Interviewer: A phenylalanine flanked by leucines stands out at this site on our target, a Maf family protein from an uncultured Kiloniella species.

The target sequence is SFVIGADQMLNCNGVWFDKPTDLDHAVAHLKALSGKTHQLECSVCVVKNGERLWHHNETASLTMRDLDNDFIMSYLNALGDEALSSVGAYQLEGIGAQLFHKIQGDYFTILGLPLLPLLTFFRHNRILA

The starting nanobody is QVQLQESGGGLVQPGGSLRLSCAASGLGASLYNKGWFRQAPGKEREFVAMITAFLGLTDYADSVKGRFTISRDNGKNTVYLQMDSLKPEDTAVYYCAAKPFSVLDLSDESKVVSWGQGTQVTVSS

The predicted pose of the binder on its target:
């Protein structure tokens, strides 16, 4: 059977970020990203019987607005625990769009999976219609 | 925040069938992998089945393979669990669960971001 592996890493000025472990870390992440441009480095692969059949790498670039502490606290209070499920402590598909000045990249890739290339691979190999 | 509402639980004899439904609502509900976990009295909650949001890939616990089938409607907001050949050991509260579409380890409970309130399934003669 097929095994799909995916990974998303956030880099800002050479510093790599993981998912925040609690709300205090989420605050620290947003403070660190405030006013800067960061990259999401995304990869996906499909493996069958221990052999890589396909892989894809993709990068998105996101420029965050200058965020003051009161705004960060209000935002994270509104987002709640979902802040902990994403690198960088934001959720673009929800209220996270308000954090950004500019976004360059595929919507689904930014959300955590380069979905469109993966769907194309599955259709080309007749796994999907 | 995605909200989940289960229905379809009840009392059934061994060998019988039930169909559970889980309706998802809220912003971006179609972006979530959705499925089922269950908890029997005195036991830890365990994975039953899940279907991915876009790819339609499914996974099942070994204990239900061949007896349970997970599916979804065309809008991908509602998922169904068809439970056939029910056994007393299937008695449990069944919880609908949602994970972001990007989470591909379907059986991992720690990545669930939303739970339904649960629906009781009782299999007894």
């Amino acid at each position: 059977s097929f095994v799909i592996g995916a990974d998303q890493m956030l880099n800002c000025n050479g510093v790599w970020f993981d998912k925040p472990t609690d709300l205090d870390h989420a605050v620290a992440h947003l403070k660190a990203l405030s006013g800067k441009t960061h990259q999401l480095e995304c990869s996906v692969c499909v493996v069958k019987n221990g052999e890589r059949l396909w892989h894809h790498n993709e990068t998105a670039s996101l420029t965050m607005r200058d965020l003051d502490n009161d705004f960060i606290m209000s935002y994270l209070n509104a987002l709640g625990d979902e802040a902990l499920s994403s690198v960088g402590a934001y959720q673009l598909e929800g209220i996270g769009a308000q954090l950004f000045h500019k976004i360059q990249g595929d919507y689904f890739t930014i959300l955590g999976l380069p979905l469109l290339p993966l769907l194309t691979f599955f259709r080309h190999n007749r796994i999907l219609a | 925040q995605v909200q989940l509402q289960e229905s379809g639980g009840g009392l059934v004899q061994p060998g019988g069938s039930l169909r559970l439904s889980c309706a998802a609502s809220g912003l971006g509900a179609s972006l979530y992998n959705k499925g089922w976990f269950r908890q029997a009295p005195g036991k830890e909650r365990e994975f039953v089945a899940m279907i991915t949001a876009f790819l339609g890939l499914t996974d099942y616990a070994d204990s239900v393979k061949g007896r349970f089938t997970i599916s979804r409607d065309n809008g991908k907001n509602t998922v169904y669990l068809q439970m056939d050949s029910l056994k007393p050991e299937d008695t449990a509260v069944y919880y609908c669960a949602a994970k972001p579409f990007s989470v591909l380890d379907l059986s991992d409970e720690s990545k669930v971001v939303s739970w339904g309130q649960g629906t009781q399934v009782t299999v007894s003669s």

How should we read the comparisons?

Designer: Structures and outcomes alike are computed, not measured: each effect comes from comparing predicted interfaces. Numbering runs sequentially along each chain. Replaced residues belong to the nanobody and their contacts to the target.

Interviewer: The first mutant is F54M+F101W. F54 in CDR2 touches that phenylalanine, F108, and L115. F101 in CDR3 touches both, plus L111 and L113.

Designer: It ranks far worse than the start, with no reliable pose. Changing both rings may spoil the fit around F108, but their effects can't be separated.

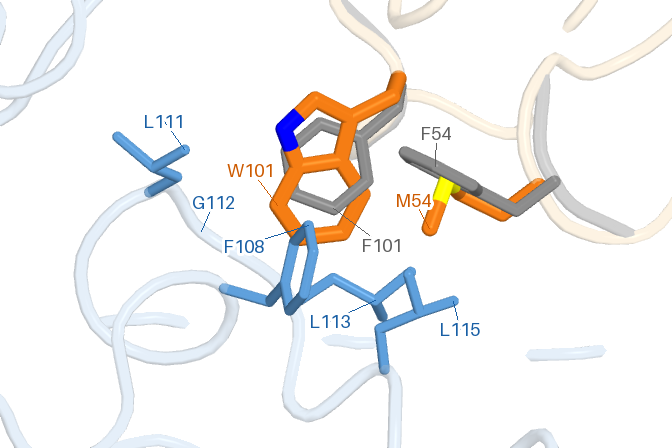
F101W and F54M near target F108, L111, L113 and L115, with old side chains gray, new ones orange and target residues blue. Here and below, any dashes link polar atoms that lie close in one sampled model; some don't hold up in repeat predictions, and the text doesn't count them.

Interviewer: What about F54M+L55W+L57W+F101Y? In CDR2, L55 rests on L118, L119 and F122, and L57 on F122.

Designer: Predicted affinity decreases sharply, and the complex is uncertain. The tryptophans may crowd that helix, or tyrosine's hydroxyl may suit its oily surroundings poorly.

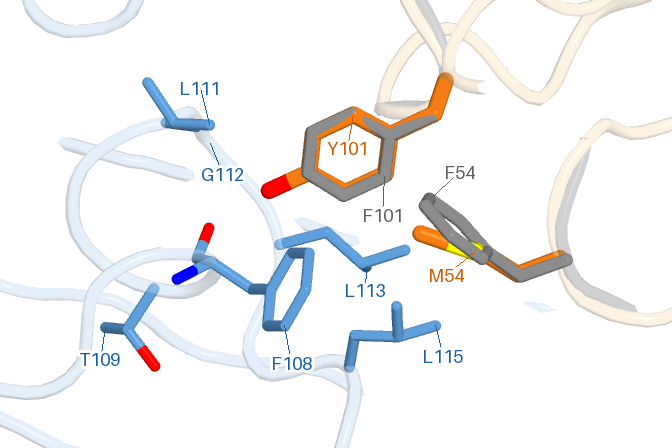
F101Y and F54M near target F108, L111, L113 and L115.

Interviewer: Take Y32K+F54L+S102R. Y32 in CDR1 has no steady partner, F54 lies on F108 and L115, and S102 in CDR3 meets G112.

Designer: The set is predicted to be tolerated, without gain, so the start remains the incumbent. L54 keeps the old contacts. K32 hydrogen-bonds to Q91 and forms a salt bridge with E93, while R102 hydrogen-bonds to S86 and the S85 backbone. Binder L57 loses F122. The cost of taking polar groups out of water may offset the new bonds.

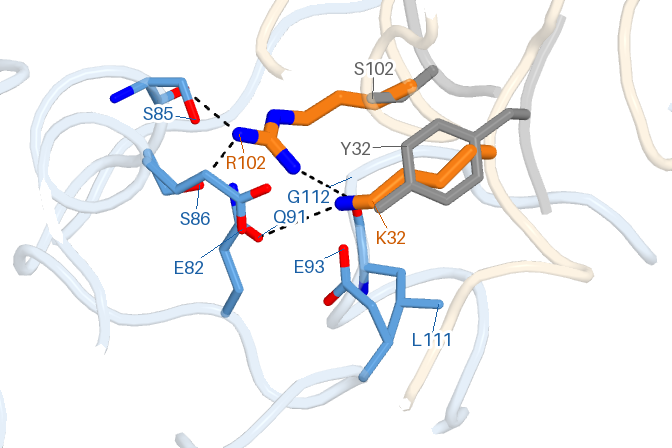
S102R and Y32K near target S85, S86, Q91 and E93.

Interviewer: And F54W+L55N, where F54 covers F108 and L55 the helix bearing L119?

Designer: That is predicted to be severely damaging, leaving no dependable pose. Tryptophan may be too large, and asparagine would bring a polar amide to a hydrophobic surface.

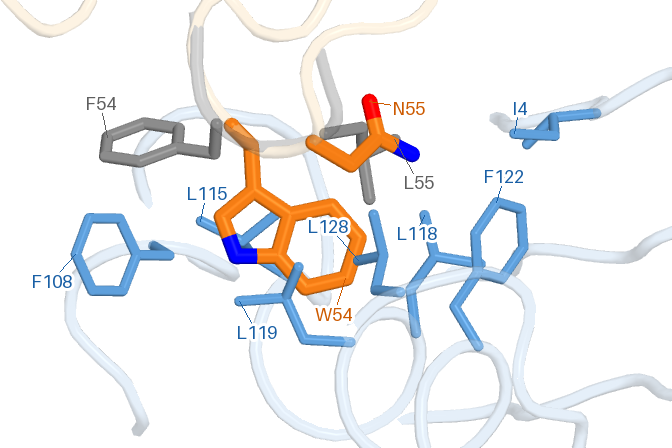
F54W and L55N near target F108, L115, L118, L119 and F122.

Interviewer: F101L+L104S alters CDR3, where F101 sits among F108 and the leucines, and L104 touches I4 and L113.

Designer: It ranks far worse, and its placement is unclear. Both side chains shrink, probably leaving hydrophobic surface uncovered.

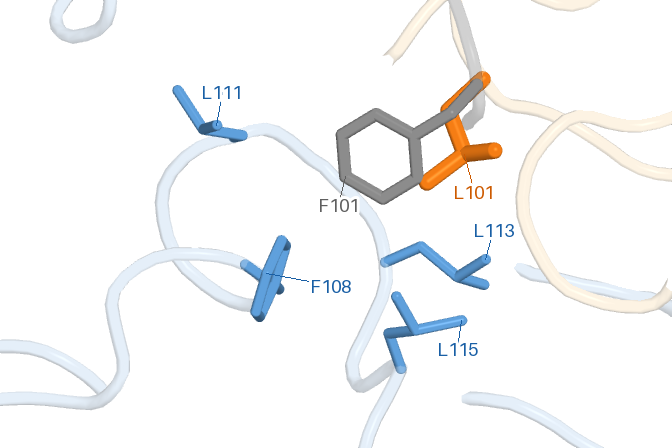
F101L near target F108, L111, L113 and L115.

Interviewer: P100R replaces a CDR3 proline with no steady contact.

Designer: Predicted affinity increases, making this the incumbent. R100 forms a salt bridge with E93, although binder F101 loses L115. The long, positive side chain seems well placed for that loop glutamate; removing proline may also free the backbone.

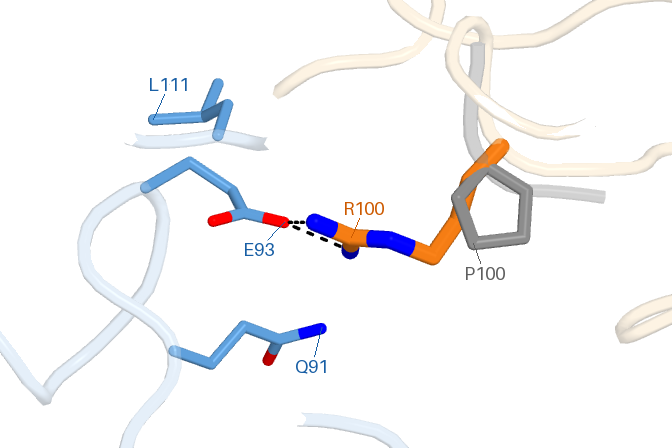
P100R near target Q91, E93 and L111.

Interviewer: Next is G28S+L57F. G28 in CDR1 has no lasting partner, and L57 starts out against F122.

Designer: The pair ranks better and is carried forward. S28 hydrogen-bonds to the E93 backbone, while F57 spreads over I4, F122 and I127. Either the polar anchor or the broader packing could account for it.

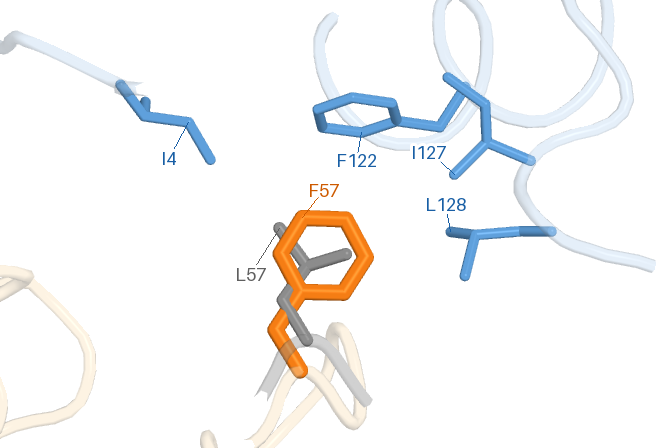
L57F near target I4, F122, I127 and L128.

Interviewer: How does L31V+F54I+S102A fare? L31 in CDR1 touches E93, F54 touches F108 and L115, and S102 touches G112.

Designer: It is predicted to be advantageous and becomes the incumbent. V31 only grazes E93 and L111, I54 retains the old partners, and A102 adds L113. Binder L55 gains L115, though F57 loses I127 and R100 loses a hydrogen bond to the L111 backbone. Smaller nonpolar groups may seat more snugly, but none earns individual credit.

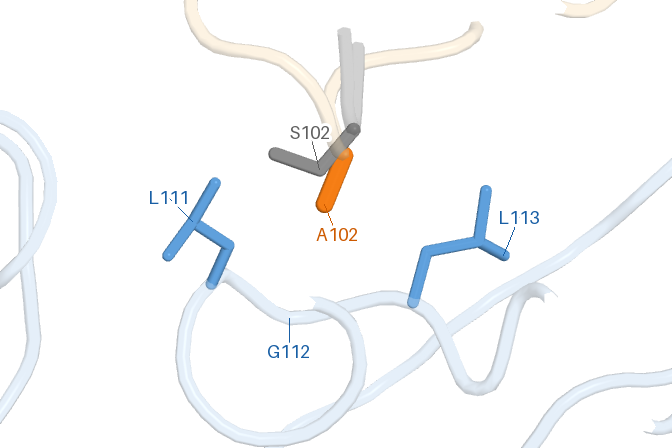
S102A near target L111, G112 and L113.

Interviewer: K99M changes a CDR3 lysine that has no consistent contact.

Designer: Predicted affinity is essentially unchanged, so the incumbent stays. M99 finds no partner either, which probably explains the indifference. Binder L104 picks up G5 and A6, while L55 loses F122.

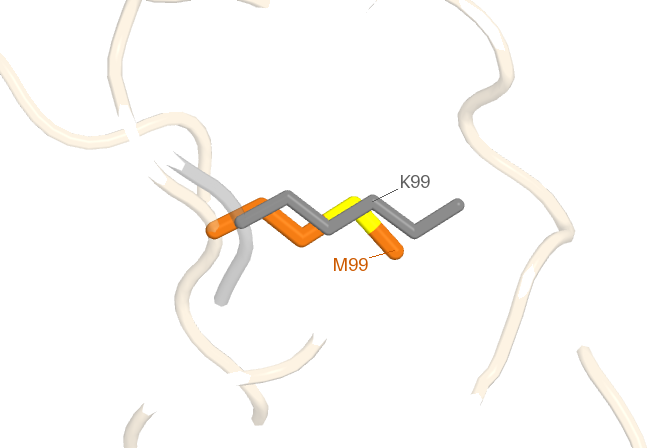
K99M, with no target residue close enough to be drawn.

Interviewer: Consider I54P+L55Y. I54 contacts F108 and L115; L55 now contacts L115, L119 and F122.

Designer: This ranks far worse, with no trustworthy pose. Proline could distort CDR2, and tyrosine may be too bulky against the helix.

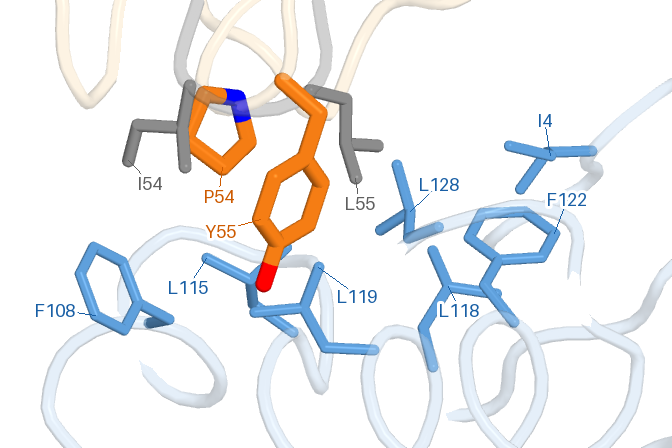
L55Y and I54P near target F108, L115, L119 and F122.

Interviewer: S28I replaces the serine bonded to the E93 backbone.

Designer: Predicted affinity decreases steeply. I28 touches E93 and G94, but the hydrogen bond is gone, binder L27 loses G94, and L55 loses F122. As a lone replacement, it suggests this spot needs serine's small size, its hydroxyl, or both.

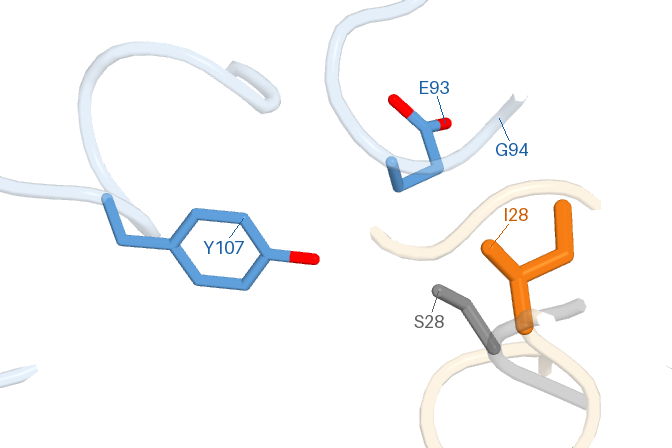
S28I near target E93, G94 and Y107.

Interviewer: What of Y32M+L55M+F57L+T58I? Y32 now touches E93, L55 lies on L115, L119 and F122, F57 meets I4 and F122, and T58 in CDR2 has no steady partner.

Designer: The combination ranks better and takes over as incumbent. M55 covers L115, L118 and L119, L57 merely brushes I4, and M32 and I58 hold no steady contacts. Flexible methionine may follow the helix well, but the contacts don't readily explain the gain.

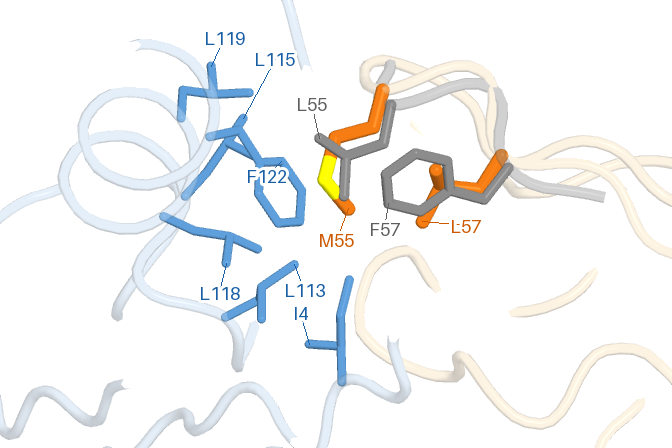
L55M and F57L near target I4, L115, L118, L119 and F122.

Interviewer: Then V31Q+F101I? V31 rests against E93 and L111, and F101 against F108, L111, L113 and L115.

Designer: Predicted affinity decreases. Q31 hydrogen-bonds to Y107 and binder M55 gains F122, but I101 reaches only F108 and L111, and binder S28 loses its bond to E93. The lost coverage and anchor probably outweigh the additions.

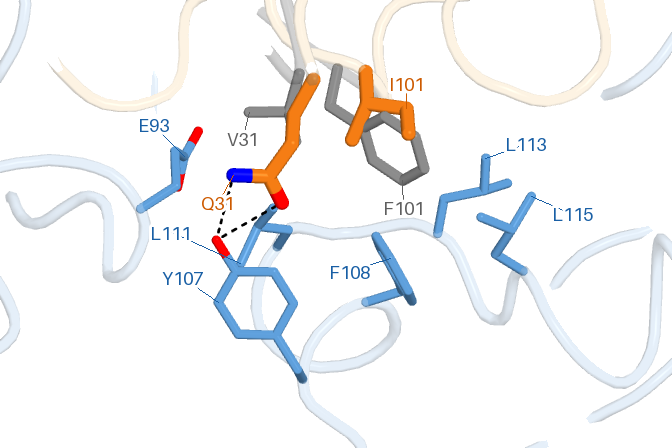
F101I and V31Q near target E93, Y107, F108, L111, L113 and L115.

Interviewer: In S28P+A102S+L104V, the old residues engage the E93 backbone, G112, and I4 with L113, respectively.

Designer: That is predicted to be highly damaging, and the pose is unresolved. Proline cannot donate serine's hydrogen bond, and valine shortens the reach toward I4. S102 appears in earlier designs that dock, so it seems the least likely cause.

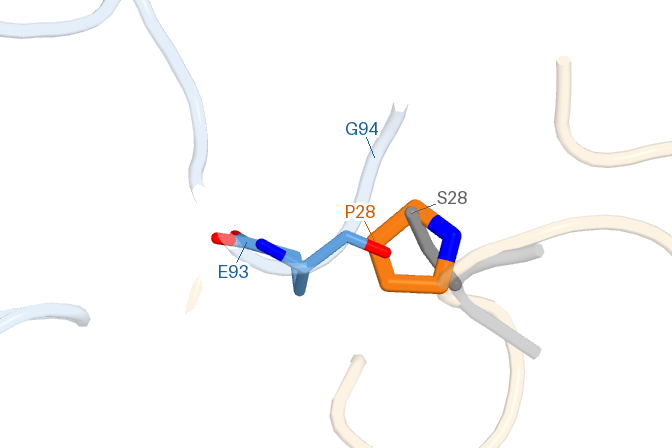
S28P near target E93 and G94.

Interviewer: And L27D+F101M+L104F? L27 in CDR1 touches G94 and I95, F101 the F108 patch, and L104 both I4 and L113.

Designer: It ranks far worse, without a credible pose. Aspartate would put negative charge by I95 and near E93, while the CDR3 replacements may upset the hydrophobic fit.

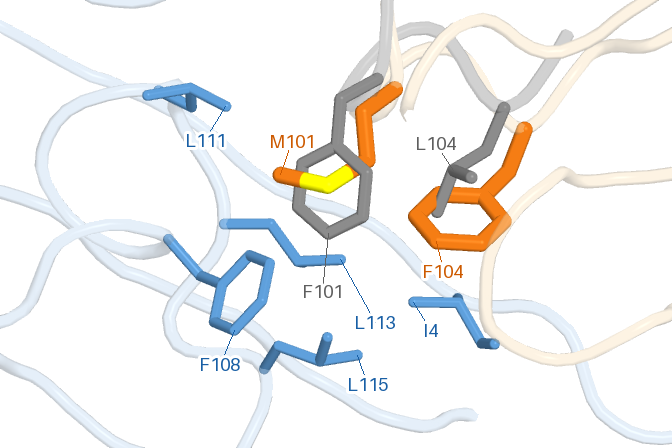
F101M and L104F near target I4, F108, L111, L113 and L115.

Interviewer: Which design is best overall?

Designer: The incumbent, carrying G28S+L31V+Y32M+F54I+L55M+T58I+P100R+S102A, with position 57 back at leucine. It ranks far better than the start, though its predicted interface is only moderately confident.

Its sequence is QVQLQESGGGLVQPGGSLRLSCAASGLSASVMNKGWFRQAPGKEREFVAMITAIMGLIDYADSVKGRFTISRDNGKNTVYLQMDSLKPEDTAVYYCAAKRFAVLDLSDESKVVSWGQGTQVTVSS

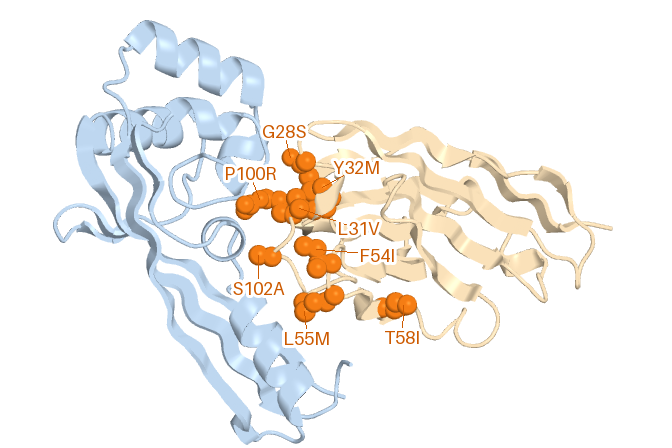
The final complex, target pale blue and binder pale orange, with side chains that differ from the start as orange spheres.

Interviewer: So what does this target want from a binder?

Designer: The predictions favor well-fitted hydrophobic side chains across the patch around target F108. On the nanobody, that means phenylalanine at 101, isoleucine or a similar residue at 54, methionine or leucine at 55, alanine at 102 and leucine at 104. Around target E93, they favor arginine at 100 for the charge and serine at 28 for the backbone, with L27 and V31 packing nearby.

They disfavor isoleucine at 28. Mutants that replace F101 or L104, or put a large aromatic or asparagine at 55, all rank worse, though always with other replacements present. Extra hydrogen bonds alone do not ensure a better rank.